Engineer: The target is a Dabb family protein from Bacteroidota: MVIFNLPYQEGSVEARTFLEDGTRILTAIPVVRNFQAFKQVSKKNDFQYGFSMVFANQDDYDIYNQHPDHVAFVQERWLKEVTDFLEIDLNRHH

The starting nanobody, numbered sequentially along its chain, is: QVQLQESGGGLVQAGGSLRLSCAASGRTGSLYSIGWFRQAPGKEREFVAAIDSMIVLTNYADSVKGRFTISRDNAKNTVYLQMNSLKPEDTAVYYCAATNKDLTLELVKYWGQGTQVTVSS

Here is the predicted structure of the unmutated complex.
Amino acid sequence: MVIFNLPYQEGSVEARTFLEDGTRILTAIPVVRNFQAFKQVSKKNDFQYGFSMVFANQDDYDIYNQHPDHVAFVQERWLKEVTDFLEIDLNRHH
Amino acid sequence: QVQLQESGGGLVQAGGSLRLSCAASGRTGSLYSIGWFRQAPGKEREFVAAIDSMIVLTNYADSVKGRFTISRDNAKNTVYLQMNSLKPEDTAVYYCAATNKDLTLELVKYWGQGTQVTVSS
């Protein structure tokens, strides 16, 4: 999961376009499961949005990180538009 | 906030090898790039190598391509710089650096304290 900020006003076309493009591009990657985009609503931090996705194992996460469409999205959109972020990676607790 | 701790510097003969380590701690989930800069006496700090956290990409300065390899151990939150075929011109203080952007000198947010590498002929 990653929570992040954009430089656009909330509800702007630019913000919505980023979220829609991220959803479309990343959901199409086969190893990505249960992709969701969120508005972050807690008053306890300053992040605006979140992307969530699930991987079957570490190998699938590594495939995602190397996938051409993910690489292109990061280089062309993420690095240019996201102002700050925090990645949070979770395993199920038994 | 993020703390960076370098280790592995020392004296080595030309043609030799060293491995530098950079242990990262704190809010490392905010980092996009981690890597190395170096500064020789009387010169400006220059880029050496970087590794990305999101898109397993590596970048190298032309002067070190084919000789240096950057790698990451995610379990230990540690980045390594394997330096092979060392030359006297590789003598410098090596700094670990990290940022939430592309790793350029202007965009570095966190610096380590530096570790000395000395290559004798």

Analyst: All structures and outcomes here are computed predictions, untested by experiment.

Engineer: Is complex formation favoured or disfavoured by the binder substitutions S30→R/Y32→N/I55→Y/L57→Y?

Analyst: Strongly disfavoured, in the prediction. In the starting design, binder Y32 rests against target V74, L79 and F85, and I55 against target V71, V74 and Q75. The variant has no reliable placement. Disturbing those largely hydrophobic contacts may explain it, but no substitution is isolated.

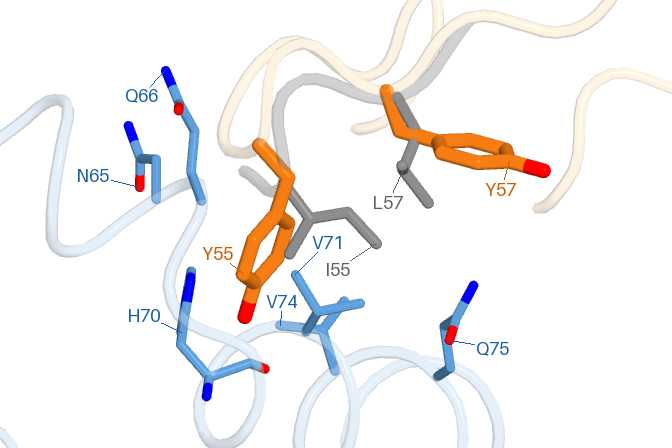
I55→Y and L57→Y laid onto the earlier pose near target V71, V74 and Q75, with old side chains gray, new ones orange and target residues blue. Throughout, dashed lines are the polar contacts of just the one model drawn; some don't hold up in repeat predictions, and the text doesn't count them.

Engineer: Before I order Y32→D/L57→G/N100→Y/D102→V, does it hurt binding?

Analyst: Yes, predicted binding suffers badly, and no clear pose emerges. Aspartate would put charge against the hydrophobic patch under binder Y32, while replacing N100 may cost its hydrogen bond to the backbone of target T83.

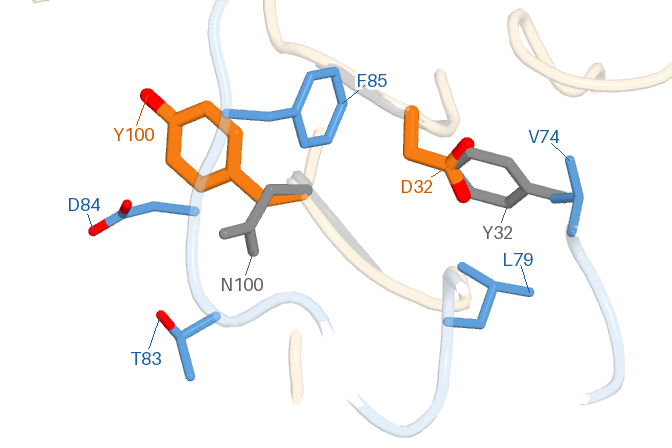
Y32→D and N100→Y laid onto the earlier pose, with target V74, L79, T83 and F85.

Engineer: Would I55→V/L57→G/N100→T/T104→S bind more weakly than the incumbent, or more strongly?

Analyst: Far more weakly, the prediction says. Binder Y32 remains, yet the docking becomes uncertain. All four side chains shrink, so positions 55 and 100 may no longer reach the target's helix and strand.

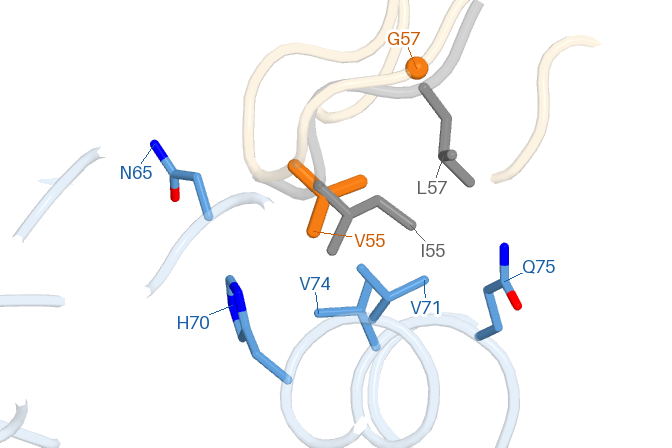
I55→V and L57→G near target V71, V74 and Q75.

Engineer: Can Y32→F be regarded as beneficial for engaging the target?

Analyst: No, it is predicted to be inconsequential, so the incumbent keeps tyrosine. Phenylalanine covers the same target residues, V74, L79 and F85, suggesting that the ring does the work and the hydroxyl adds little.

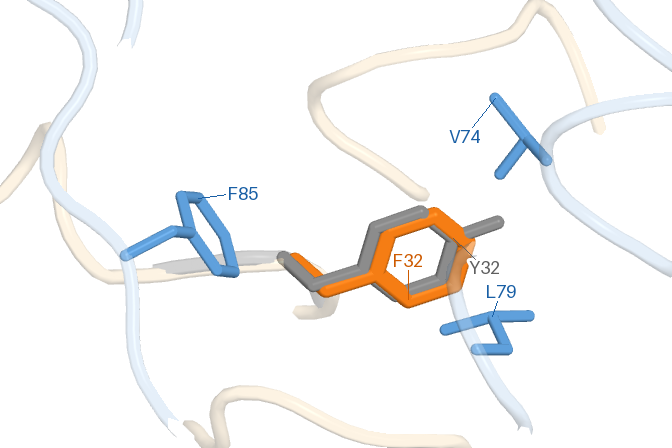
Y32→F beside target V74, L79 and F85.

Engineer: Is the Y32→H variant a stronger binder than the incumbent?

Analyst: No, it is modelled as weaker, with no dependable pose. Histidine is aromatic too, but smaller and more polar, which probably suits target V74, L79 and F85 less well.

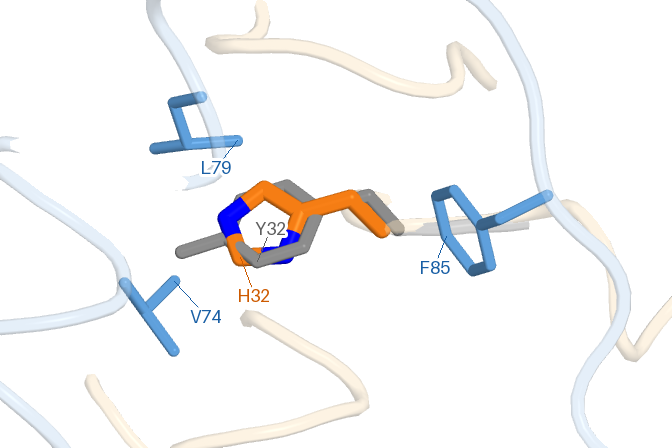
Y32→H beside target V74, L79 and F85.

Engineer: Does S53→L favour or disfavour complex formation?

Analyst: It favours the predicted complex, and this variant becomes the incumbent. Neither serine nor leucine at this CDR2 position touches the target consistently, so the contacts don't explain the gain.

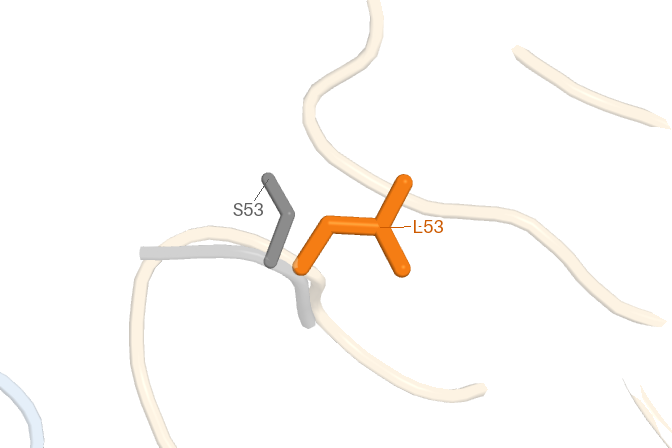
S53→L, with no target residue close enough to draw.

Engineer: Before R27→M/G29→W/Y32→G/L57→N goes on the order sheet, does it harm binding?

Analyst: Yes, computed binding drops sharply, and the binder cannot be placed reliably. In the incumbent, R27 lies against target L86, and G29 makes a backbone-to-backbone hydrogen bond with target E87. Tryptophan might crowd that strand, while glycine at 32 removes the ring altogether.

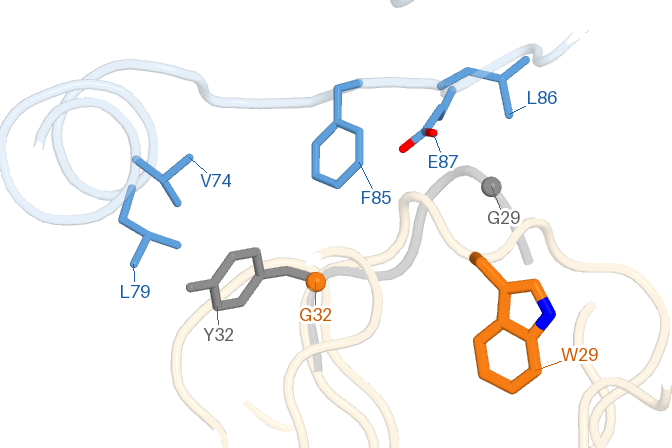
Y32→G and G29→W laid onto the earlier pose, with target L79, F85, L86 and E87.

Engineer: Would Y32→L/I55→F/L57→R/K101→F make binding weaker or stronger?

Analyst: Much weaker, by prediction, with no settled pose. Phenylalanine's side chain cannot donate the hydrogen bonds that binder K101 makes to the backbone of target L79 and V82. The hydrophobic contacts at 32 and 55 also change shape, so this step leaves the cause open.

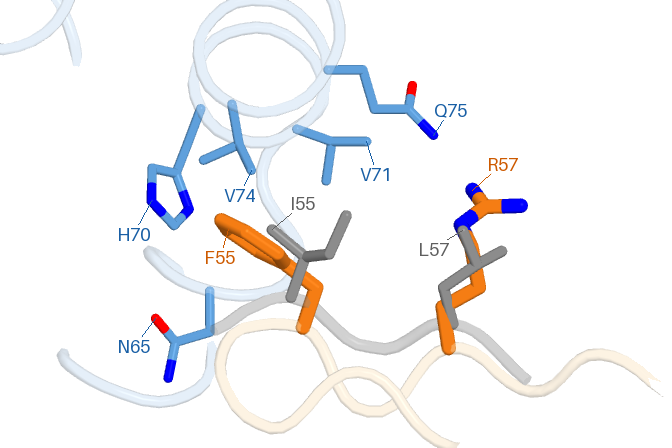
I55→F and L57→R laid onto the earlier pose, with target H70, V71, V74 and Q75.

Engineer: Can D102→L be counted as beneficial?

Analyst: Yes, predicted binding improves, and it joins S53→L in the incumbent. The CDR3 aspartate only grazes target L79, whereas leucine nestles against it. Binder K101 loses its hydrogen bonds to the backbone of target L79 and V82, but the better hydrophobic match apparently outweighs that.

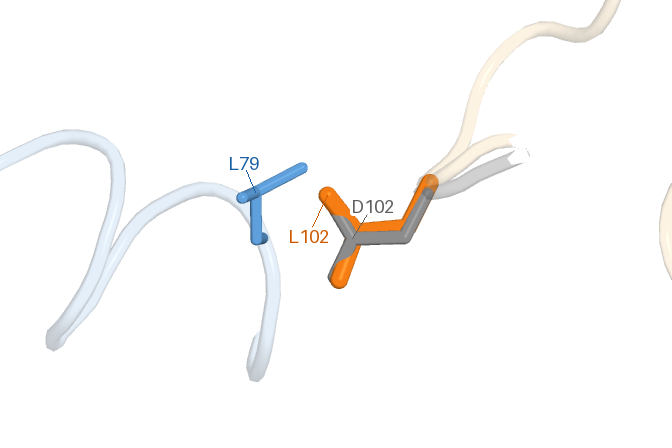
D102→L beside target L79.

Engineer: Is G29→S/I55→F/V56→I/L102→F a stronger binder than the incumbent?

Analyst: No, it is expected to be far weaker, and its position on the target is unclear. Every substitution enlarges a residue already in contact, including binder V56 at target Q66 and binder L102 at target L79. Crowding is plausible, though I can't say where.

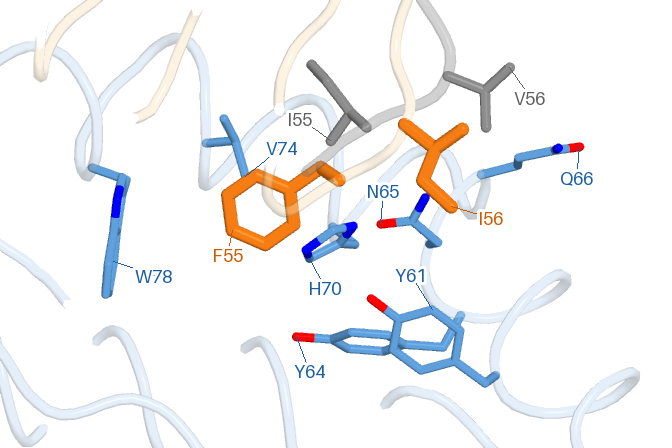
I55→F and V56→I with target N65, Q66, H70, V74 and W78.

Engineer: Is complex formation favoured or disfavoured by D52→E/V56→D/L57→N/T99→S?

Analyst: Favoured, as computed, and all four carry forward. Binder D56 keeps valine's contact with target Q66 and adds a hydrogen bond to target N65, despite the like charge of target D62 nearby. Binder E52 brushes target L79, N57 gives up leucine's faint contacts with target V71 and Q75, and position 99 still has no stable contact. The new hydrogen bond may help, but the gain belongs to the set.

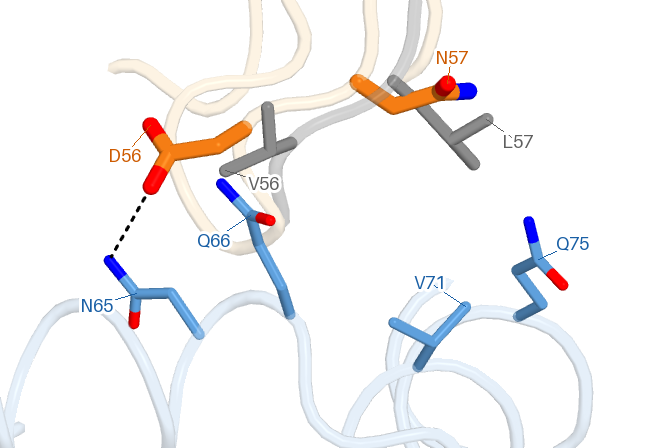
V56→D and L57→N with target N65, Q66, V71 and Q75.

Engineer: Before I order M54→V, does it hurt binding?

Analyst: Yes, modelled binding suffers. Binder M54 lies against target V74, W78 and F85, while valine only skims target N65, Q66 and H70. Binder D56 also loses its packing against target Q66. A short, branched side chain probably cannot reach the patch that flexible methionine covers.

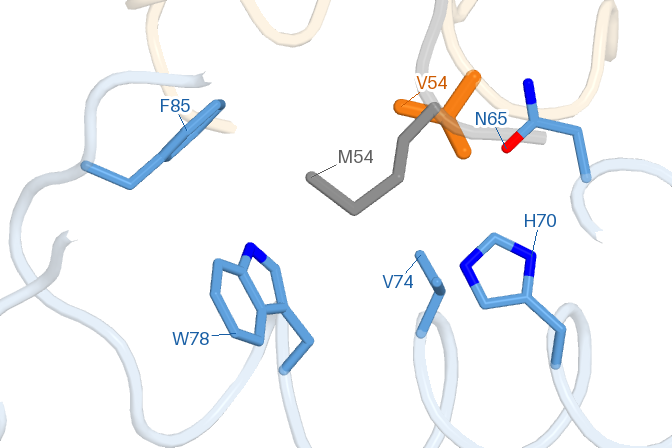
M54→V with target N65, H70, V74, W78 and F85.

Engineer: Would G29→T bind more weakly than the incumbent, or more strongly?

Analyst: More weakly, according to the prediction. Threonine keeps the backbone hydrogen bond with target E87, adds another and packs against that residue, so the contacts don't account for the loss. Perhaps CDR1 needs a backbone shape that glycine adopts more easily.

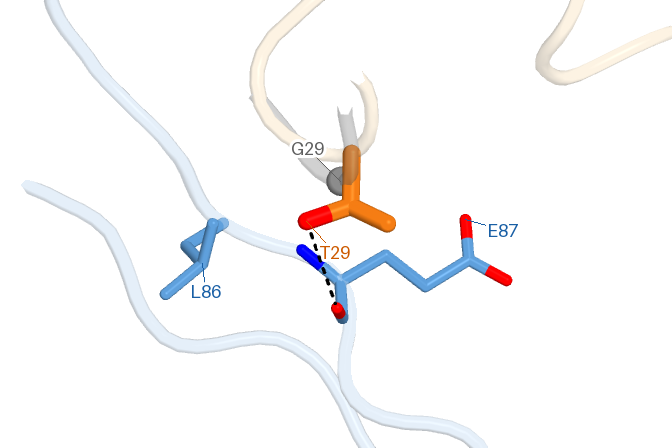
G29→T beside target L86 and E87.

Engineer: Is G29→R/S30→V/Y32→L/D56→Q beneficial for engagement?

Analyst: No, it is predicted to be very detrimental, leaving no trustworthy pose. This step replaces the glycine beside target E87, the ring on target V74, L79 and F85, and the aspartate bonded to target N65. Any of these could contribute.

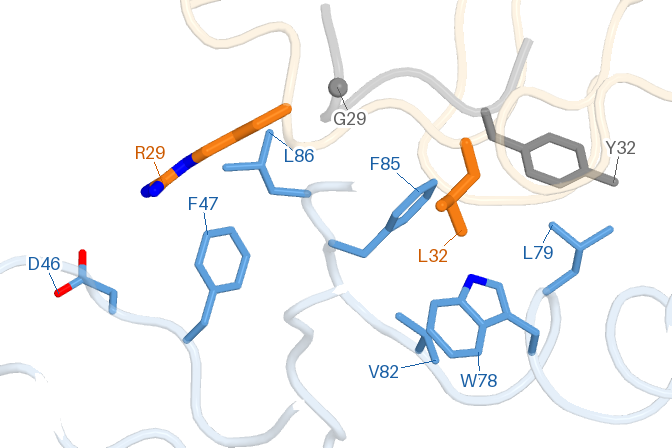
Y32→L and G29→R with target F47, W78, L79, F85 and L86.

Engineer: Does M54→H give a stronger binder than the incumbent?

Analyst: No, a far weaker one, as modelled. Histidine still meets target F85 and gains a hydrogen bond to target E87, but loses V74 and W78. Binder D56 again slips off target Q66. A polar bond seems a poor exchange for that hydrophobic packing.

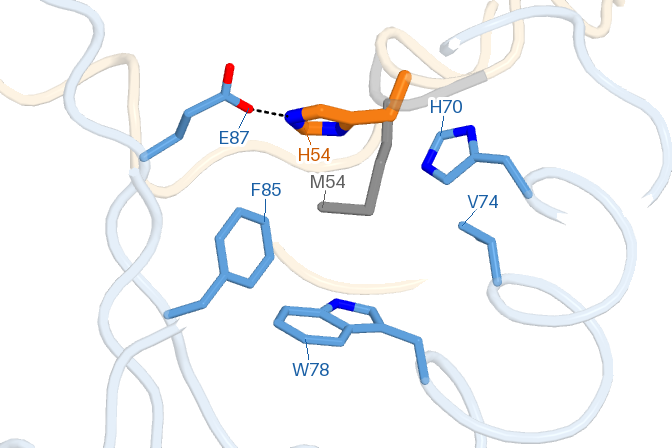
M54→H with target V74, W78, F85 and E87.

Engineer: Does M54→T favour or disfavour the complex?

Analyst: It disfavours it, in the prediction. Threonine makes only glancing contact with target N65, H70 and V74, and binder D56 loses its packing with target Q66. Threonine resembles valine in shape and outcome, which again suggests insufficient reach.

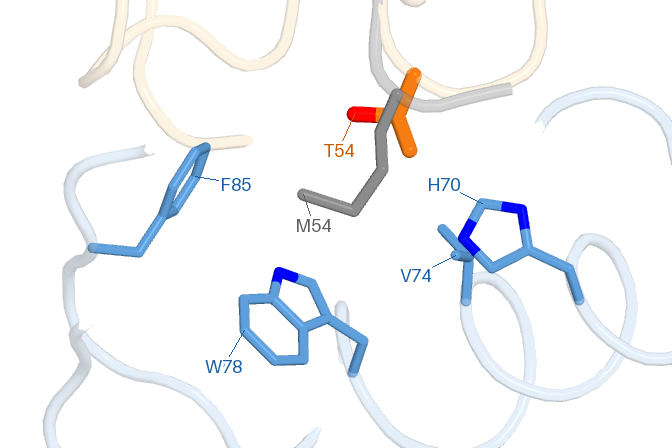
M54→T with target H70, V74, W78 and F85.

Engineer: Which design comes out best?

Analyst: The one carrying D52→E/S53→L/V56→D/L57→N/T99→S/D102→L. It is predicted to bind far better than the start, with a confidently modelled interface: QVQLQESGGGLVQAGGSLRLSCAASGRTGSLYSIGWFRQAPGKEREFVAAIELMIDNTNYADSVKGRFTISRDNAKNTVYLQMNSLKPEDTAVYYCAASNKLLTLELVKYWGQGTQVTVSS

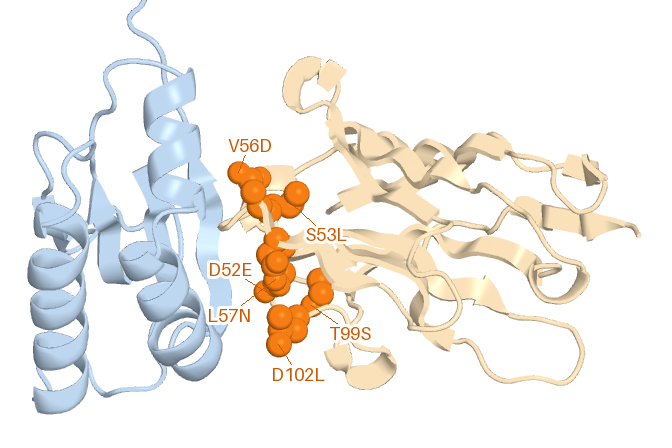
The whole final complex, with the target pale blue, the binder pale orange and side chains that differ from the start as orange spheres.

Engineer: What does this target want from a binder?

Analyst: The predictions favour hydrophobic cover over target V71, V74, W78, L79 and F85. On the binder, that means tyrosine or phenylalanine at 32, a long, flexible methionine at 54 and leucine at 102. Isoleucine at 55 shares that cover, though it is never changed alone. Leucine at 53 helps without steady contact.

Around that patch, the favoured design has binder R27 against target L86 and G29 paired with the backbone of target E87. Binder D56 bonds to target N65, and K101 has regained its bond to the backbone of target V82.

The predictions argue against histidine at 32, short or polar residues at 54, and threonine in place of glycine at 29, even when hydrogen bonds are gained. They also discourage replacing several of these interface residues at once.